# Side-chain replacements in an antibody Fv directed at RBM12

The target was human RNA-binding protein 12 (RBM12).

Target sequence: FCVYLKGLPFEAENKHVIDFFKKLDIVEDSIYIAYGPNGKATGEGFVEFRNEADYKAALCRHKQYMGNRFIQVHPITK

Starting Fv, numbered sequentially along each chain: VH: QVQLVQSGAEVKKPGASVKVSCKASGYTFTSYYMNWVRQAPRQGLEWMGMIQPSEGETSYAQKFKDRVTMTRDTSTSTVYMELSSLRSEDTAVYYCARSGDDTGDYYFDYWGQGTLVTVSS VL: DIVMTQTPLSLSVTPGQPASISCRSSESLLYTDDETYFYWYLHKPGQPPQLLIYLGSNRASGVPDRFSGSGSGTDFTLKISRVEAEDVGVYYCMQSYEVPYTFGGGTKVEIK

Predicted complex (target, then binder):
């Protein structure tokens, strides 16, 4: 039960992903934030959920705010 | 029909607080952000902040962060904006405006009629 | 904060003539979903502001086709092909790419 994240803020860290999905049972060790050659987040990431109910709830947070920027939450086909 | 109806005009003295209401109807209240935008005399539009009514989560412009509080009552579909420590510069028309539908498009499609707040000694 | 710079400050237009209003943002408003989070509003005397153009170039419901929005990235233009008396008011650009949402300073359009 994994989601793909797009549009993450430049300063995004694991704690921001945890807070964005508050009240959902995420697999904290699964949080991945992509970094570019300058060492700054590229805006992409990934996170896994422990159950289907929380996964579906996570998809409903698509285009909600993380800090000053809304982000995209997409299902992963694999 | 989406409708946003605001409370009536207020006259306040410097240092006081004002609380403006915005009653929503014609849509699912908790599915959209409610924004507050003001316009002082001979000035442009200024975004103050927004509230998501389902959980009451707020985001405020830095200029107002220490003086504004936005709340909601889901049982009456009403949003409130309270501005404290009023100054003469806070004299303005205050608008509520809806945004952020199910597609996540953050623009103001419906506006309240506006509430004039006058701050004078 | 994203600064929205609007020009001109005012226009006085003969009825039936075209008008053009420019807005420049301090940062690109193109998001990773390929949408541009840029808008035009009209504030007519005695009315609340009304949406004219959303997501860069789309006309809102009920807006006449004489209004058109164009541009991308940081440079945006609102055109009115033939100005009518009902078009009088102050036009504002806005961005919702990030909070705080910010408006341009406004362009007052008058009929001469």
């Amino acid at each position: 039960f994994c989601v793909y994240l797009k549009g993450l803020p430049f300063e995004a860290e694991n704690k921001h992903v945890i807070d964005f999905f508050k009240k959902l049972d995420i697999v904290e060790d699964s949080i991945y934030i992509a970094y570019g050659p300058n060492g700054k987040a590229t805006g992409e990431g990934f996170v896994e959920f422990r159950n289907e109910a929380d996964y579906k709830a996570a998809l409903c947070r698509h285009k909600q705010y993380m800090g000053n920027r809304f982000i995209q939450v997409h299902p992963i086909t694999k | 029909q989406v409708q946003l109806v605001q409370s009536g005009a207020e006259v306040k003295k410097p240092g006081a607080s004002v609380k403006v209401s915005c009653k929503a109807s014609g849509y699912t209240f908790t599915s959209y952000y409610m924004n507050w935008v003001r316009q002082a005399p001979r000035q442009g539009l200024e975004w103050m902040g927004m509230i998501q009514p389902s959980e009451g989560e707020t985001s405020y412009a830095q200029k107002f962060k220490d003086r504004v509080t936005m709340t909601r009552d889901t049982s009456t579909s009403t949003v409130y904006m309270e501005l404290s420590s009023l100054r003469s510069e806070d004299t303005a028309v205050y608008y509520c405006a809806r945004s952020g539908d199910d597609t996540g498009d953050y623009y103001f499609d419906y506006w309240g009629q506006g509430t004039l707040v006058t701050v004078s000694s | 904060d994203i600064v929205m710079t609007q020009t001109p400050l005012s226009l006085s237009v003969t009825p039936g003539q075209p008008a053009s209003i420019s807005c420049r943002s301090s940062e690109s408003l193109l998001y990773t979903d390929d949408e541009t989070y840029f808008y035009w509003y009209l504030h007519k005397p005695g009315q609340p502001p009304q949406l004219l153009i959303y997501l860069g170039s789309n006309r809102a419901s009920g807006v006449p086709d004489r209004f058109s929005g164009s541009g991308s990235g940081t440079d945006f233009t609102l055109k009115i092909s033939r100005v009518e008396a009902e078009d009088v008011g102050v036009y504002y650009c806005m961005q919702s790419y990030e909070v705080p949402y910010t408006f341009g300073g406004g362009t007052k359009v008058e009929i001469k």

All structures and effects described here were computed with a structural model and remain unverified predictions.

## Round 1. Light-chain position 97

Valine in place of light-chain Tyr97 was predicted to impair binding. In the starting design, which served as the first baseline, this CDR-L3 tyrosine lay against target Arg69 and hydrogen-bonded to it. Valine has neither the reach nor the hydroxyl for that arrangement, but the variant could not be placed reliably on the target, so its contacts were unknown.

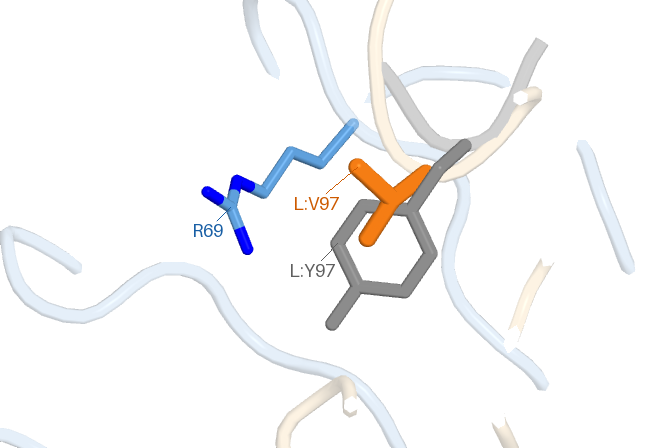
Valine (orange, new) in place of light-chain Tyr97 (gray, old), with target Arg69 (blue). These views use one predicted model apiece and draw its polar contacts as dashes; only those that persist from model to model count as bonds in the text.

## Round 2. Heavy-chain position 106

With glycine in place of heavy-chain Tyr106, the Fv was expected to bind more loosely than the baseline. The CDR-H3 tyrosine had rested on target Tyr65 and Phe70 while hydrogen-bonding to the backbone of target Lys63. No dependable complex emerged with glycine, which presumably forfeited these interactions and may also have made the loop more flexible.

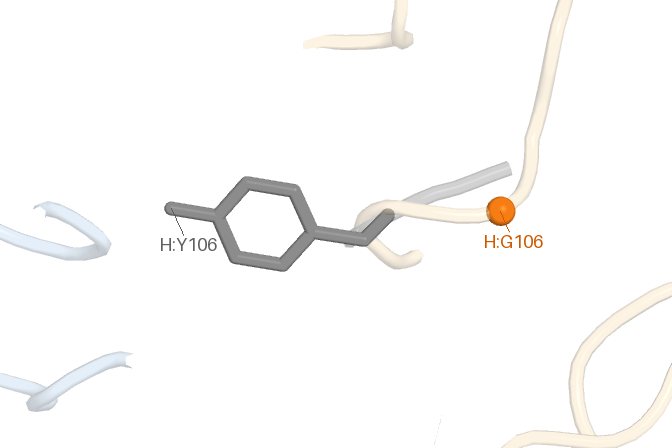
Glycine in place of heavy-chain Tyr106, with the previous binder superimposed on the new pose.

## Round 3. Light-chain position 99

In the variant with leucine in place of light-chain Val99, the modelled hold on the target was far stronger, and it became the baseline. Both residues packed against target Tyr65 and Asn68 from CDR-L3 and shared a backbone-to-backbone hydrogen bond with the latter. The unchanged partners left the gain unexplained, although the longer leucine may have filled the space more snugly.

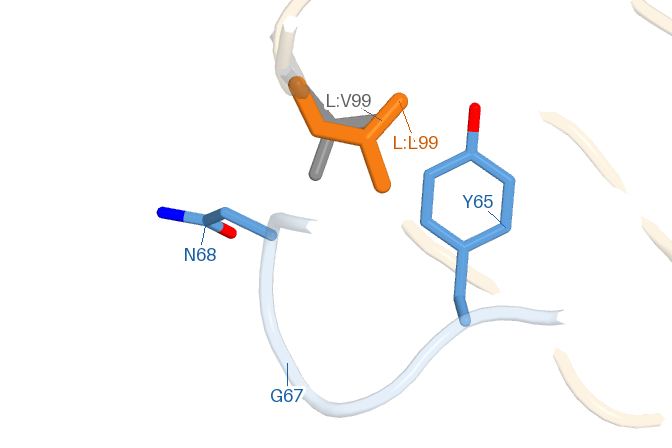
Leucine in place of light-chain Val99, with target Tyr65, Gly67 and Asn68.

## Round 4. Heavy-chain 101 and light-chain 33

Phenylalanine in place of heavy-chain Asp101, together with histidine in place of light-chain Asp33, was predicted to impair binding severely. The heavy-chain aspartate, in CDR-H3, had made no lasting contact, whereas the light-chain one, in CDR-L1, had formed a salt bridge with target Lys63. Losing that charge pair may have mattered, but the variant's pose was uncertain and the two effects could not be separated.

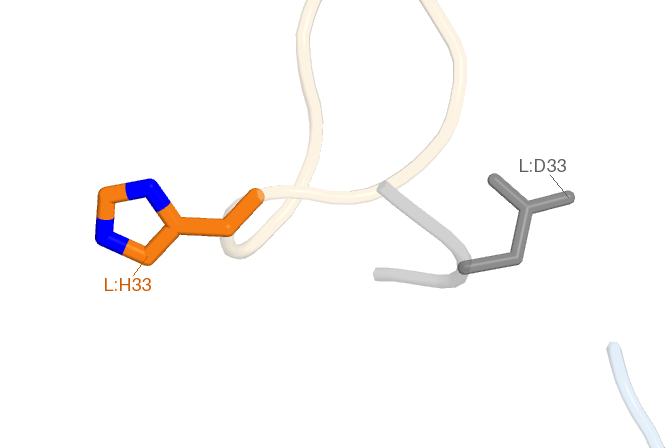
Histidine in place of light-chain Asp33, with the previous binder superimposed on the new pose.

## Round 5. Light-chain positions 33 and 99

With serine in place of light-chain Asp33 and phenylalanine in place of light-chain Leu99, the Fv was expected to bind far more loosely. Uncharged serine could not preserve the salt bridge to target Lys63, and a rigid ring may have fitted poorly where leucine met target Tyr65 and Asn68. The model settled on no clear binding mode, and either replacement could have been responsible.

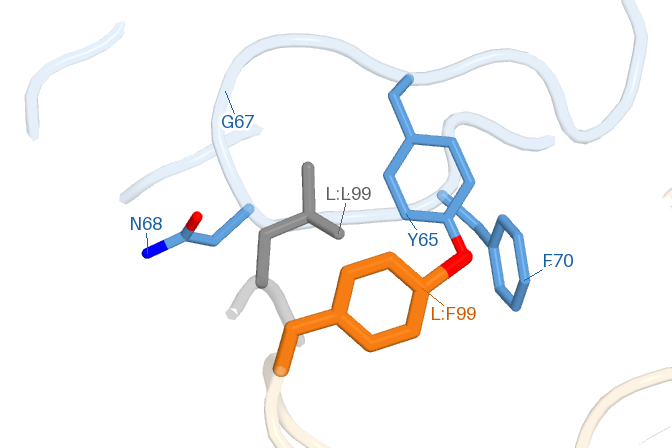
Phenylalanine in place of light-chain Leu99, with target Tyr65, Gly67, Asn68 and Phe70.

## Round 6. Heavy-chain positions 59 and 101

In the variant with arginine in place of heavy-chain Ser59 and tryptophan in place of heavy-chain Asp101, the computed hold was stronger, and both replacements entered the baseline. Neither original residue had engaged the target consistently. The long arginine reached from CDR-H2 to lie against target Tyr65 and hydrogen-bond to the backbone of target Gly67, while the broad tryptophan ring covered target Gln64.

The backbone of heavy-chain Gly104 also gained a hydrogen bond to target Lys63. Salt bridges were lost between heavy-chain Glu57 and target Lys22, and between light-chain Asp33 and target Lys63. The new contacts apparently outweighed these losses, though neither replacement could be credited alone.

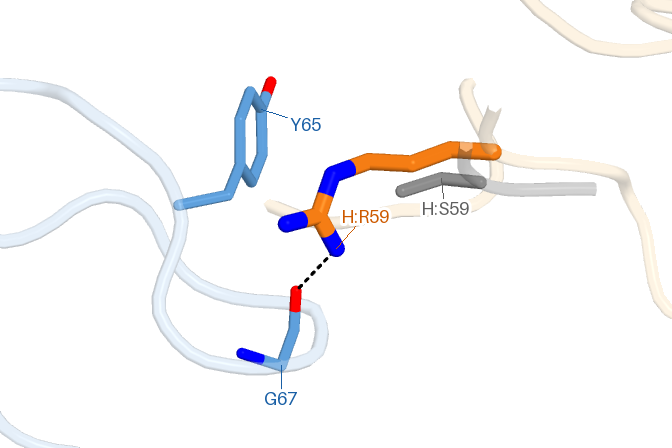
Arginine in place of heavy-chain Ser59, with target Tyr65 and Gly67.

## Round 7. Heavy-chain 59 and light-chain 33

Serine in place of heavy-chain Arg59, combined with histidine in place of light-chain Asp33, was predicted to weaken binding greatly. Serine was probably too short to reproduce the arginine's contacts with target Tyr65 and Gly67. The aspartate by then only grazed target Lys63 and Gln72, but a bulkier histidine could still have been disruptive. With no trustworthy complex, the share of each remained open.

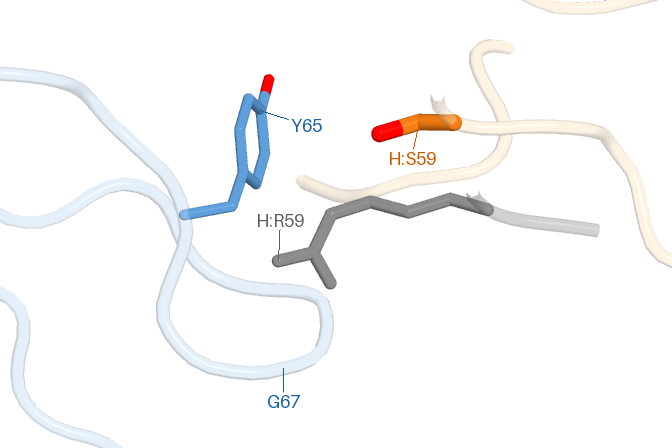
Serine in place of heavy-chain Arg59, with target Tyr65 and Gly67.

## Round 8. Heavy-chain 59 and light-chain 31

With serine in place of heavy-chain Arg59 and histidine in place of light-chain Tyr31, much looser binding was expected. The CDR-L1 tyrosine had nestled among target Gly7, Arg69, Phe70 and Gln72, hydrogen-bonding to the Phe70 backbone. A smaller histidine may have failed to span this patch, but the arginine's contacts were removed at the same time, and the variant's position on the target was unresolved.

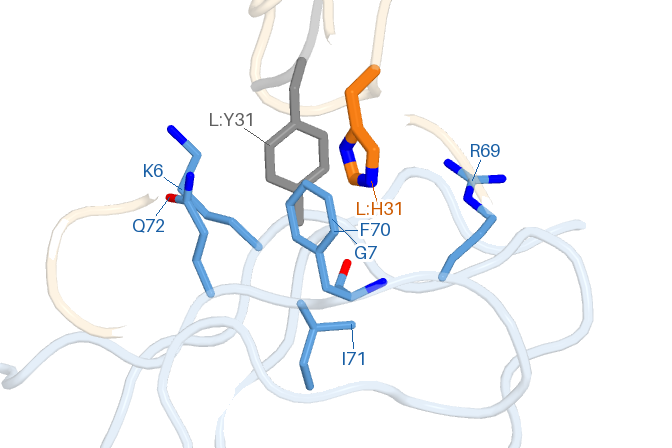
Histidine in place of light-chain Tyr31, with target residues including Gly7, Arg69, Phe70 and Gln72.

## Round 9. Light-chain position 97

When valine in place of light-chain Tyr97 was tested on the current baseline, the modelled hold was weaker. Tyrosine had packed against target Arg69, whereas valine only brushed that residue and target Phe70. Neighbouring light-chain Glu98 gained packing against the arginine, apparently without making up the difference.

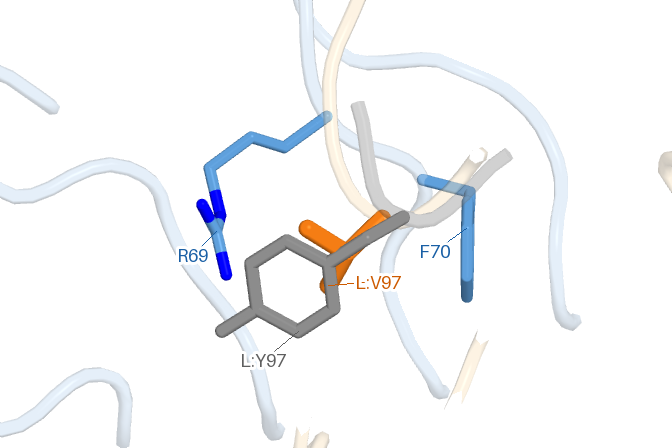
Valine in place of light-chain Tyr97, with target Arg69 and Phe70.

## Round 10. Light-chain position 101

Isoleucine in place of light-chain Tyr101 was predicted to impair binding. The CDR-L3 tyrosine had hydrogen-bonded to target Tyr65, while the shorter, nonpolar isoleucine found no stable partner. Heavy-chain Tyr33 and Arg59 gained contacts with target Tyr65, and heavy-chain Glu55 paired with target Lys23. However, heavy-chain Trp101 lost its packing on target Gln64, and heavy-chain Gly104 its bond to target Lys63, suggesting that the tyrosine also helped seat CDR-H3.

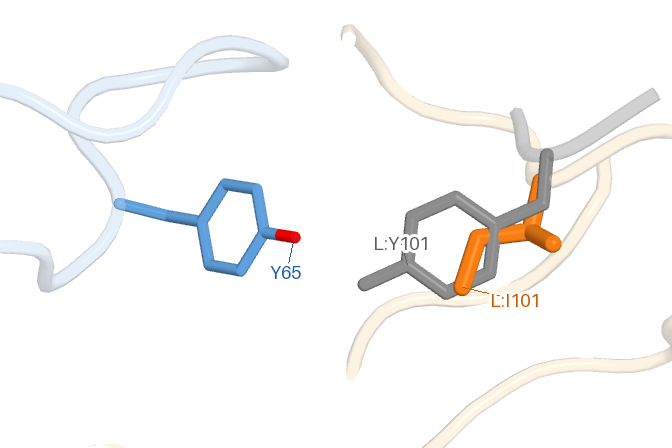
Isoleucine in place of light-chain Tyr101, with target Tyr65.

## Round 11. Light-chain position 97

With isoleucine in place of light-chain Tyr97, the Fv was expected to bind more tightly, and this variant became the baseline. Packing against target Arg69 gave way to glancing contact with target Asn68, Arg69 and Phe70. Valine had made similarly faint contact with the opposite outcome, so the contacts did not explain the gain. Isoleucine's extra carbon may have supported the loop better.

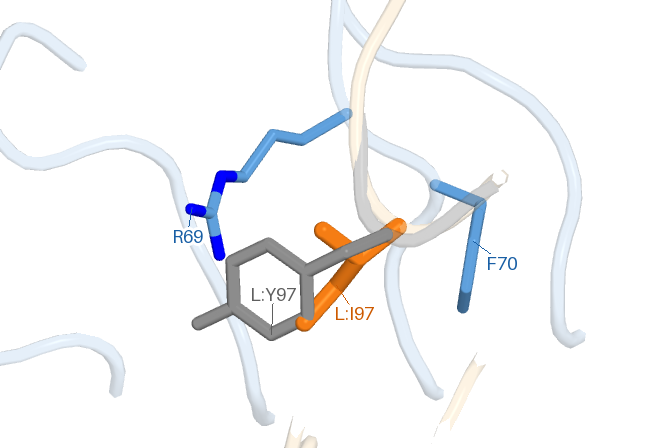
Isoleucine in place of light-chain Tyr97, with target Arg69 and Phe70.

## Round 12. Heavy-chain position 103

In the variant with glutamine in place of heavy-chain Thr103, the computed hold was weaker. Both residues merely skimmed target Lys63. That lysine regained its salt bridge with light-chain Asp33 but lost its bond to heavy-chain Gly104 and its packing with light-chain Tyr37. Heavy-chain Tyr33 gained a hydrogen bond to target Gln64, and heavy-chain Glu57 a salt bridge to target Lys22. These mixed changes offered no clear cause, though the branched threonine may have helped shape CDR-H3.

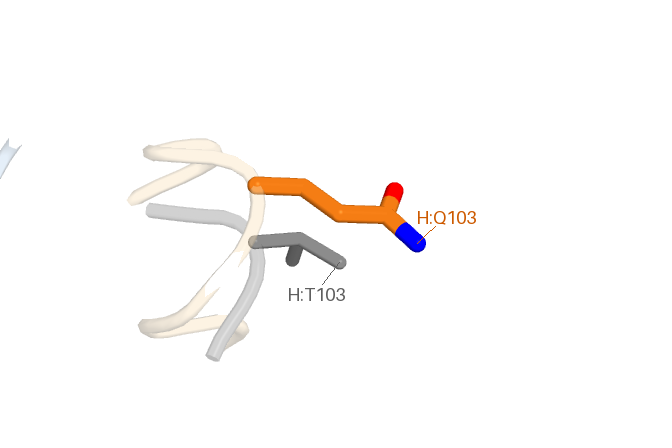
Glutamine in place of heavy-chain Thr103.

## Round 13. Light-chain position 32

Tryptophan in place of light-chain Thr32 was predicted to impair binding severely. The CDR-L1 threonine had packed against target Lys6, bonded to it through its own backbone, and hydrogen-bonded to target Gln72. Tryptophan instead lay on target Gly7 and Gly43 and bonded to the backbone of target Thr42. Despite new contacts for light-chain Asp33 and heavy-chain Tyr106, heavy-chain Trp101 and Gly104 lost interactions with target Gln64 and Lys63, respectively. The bulky ring had probably shifted the Fv.

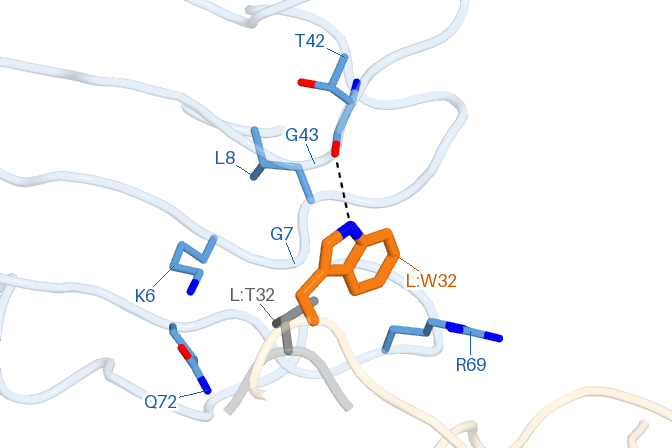
Tryptophan in place of light-chain Thr32, with target residues including Lys6, Gly7, Thr42, Gly43 and Gln72.

## Round 14. Heavy-chain position 106

With aspartate in place of heavy-chain Tyr106, the Fv was expected to bind far more loosely. A salt bridge to target Lys63 replaced the hydrogen bond to its backbone and the packing against target Tyr65 and Phe70. Although other contacts formed, heavy-chain Arg59 let go of target Tyr65 and Gly67, and heavy-chain Trp101 lost its backbone bond to target Gln64. Together with the glycine result, this suggested that the site depended on aromatic packing, for which a charge pair was a poor substitute.

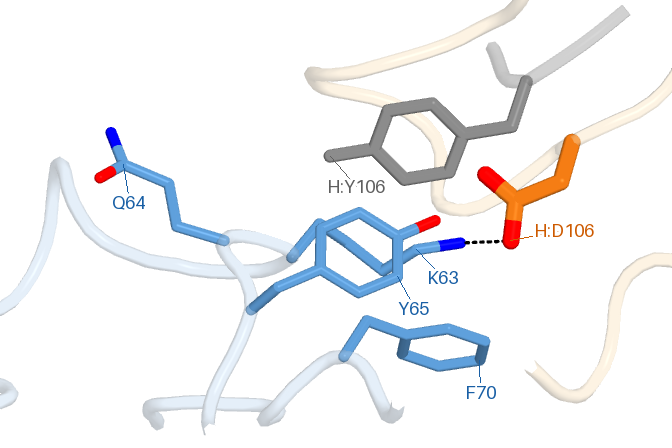
Aspartate in place of heavy-chain Tyr106, with target Lys63, Gln64, Tyr65 and Phe70.

## The resulting design and the target's preferences

The highest-ranked design was that of round 11, predicted to bind far better than the start. It carried heavy-chain Arg59 and Trp101 with light-chain Ile97 and Leu99.

Final Fv: VH: QVQLVQSGAEVKKPGASVKVSCKASGYTFTSYYMNWVRQAPRQGLEWMGMIQPSEGETRYAQKFKDRVTMTRDTSTSTVYMELSSLRSEDTAVYYCARSGWDTGDYYFDYWGQGTLVTVSS VL: DIVMTQTPLSLSVTPGQPASISCRSSESLLYTDDETYFYWYLHKPGQPPQLLIYLGSNRASGVPDRFSGSGSGTDFTLKISRVEAEDVGVYYCMQSIELPYTFGGGTKVEIK

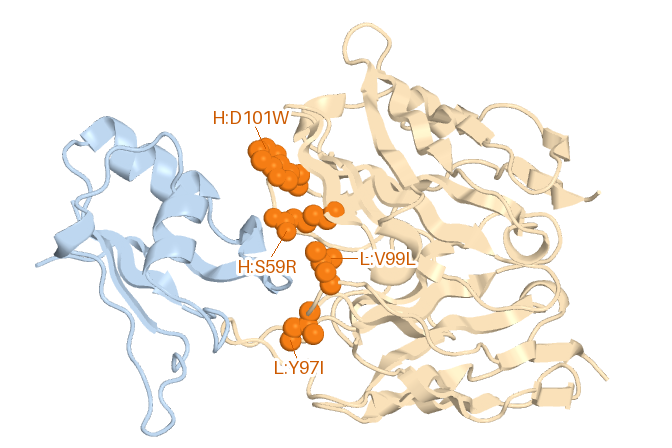
The final complex, with the target in pale blue, the Fv in pale orange and side chains differing from the start as orange spheres.

The predictions favored surrounding target Tyr65 and Phe70 with side chains able to pack and hydrogen-bond. Tyrosine served at heavy-chain 106 and light-chain 101, and probably at light-chain 31, supported by the untested heavy-chain Tyr33 and Met50 and light-chain Tyr37. Heavy-chain Arg59 and Trp101 were favored as a pair, extending the interface to target Gly67 and Gln64. In the light chain, medium-sized aliphatic residues were preferred at 99 (leucine) and 97 (isoleucine), and a small polar threonine at 32, while Glu27 and Glu98 complemented the charge of target Arg69.

The predictions disfavored removing the ring from heavy-chain 106 or light-chain 101, as well as valine at light-chain 97 or 99, tryptophan at light-chain 32 and glutamine at heavy-chain 103. Replacing light-chain Asp33 always accompanied a large predicted loss but was never tested alone. Overall, well-fitted packing and backbone hydrogen bonds appeared to suit this surface better than additional salt bridges.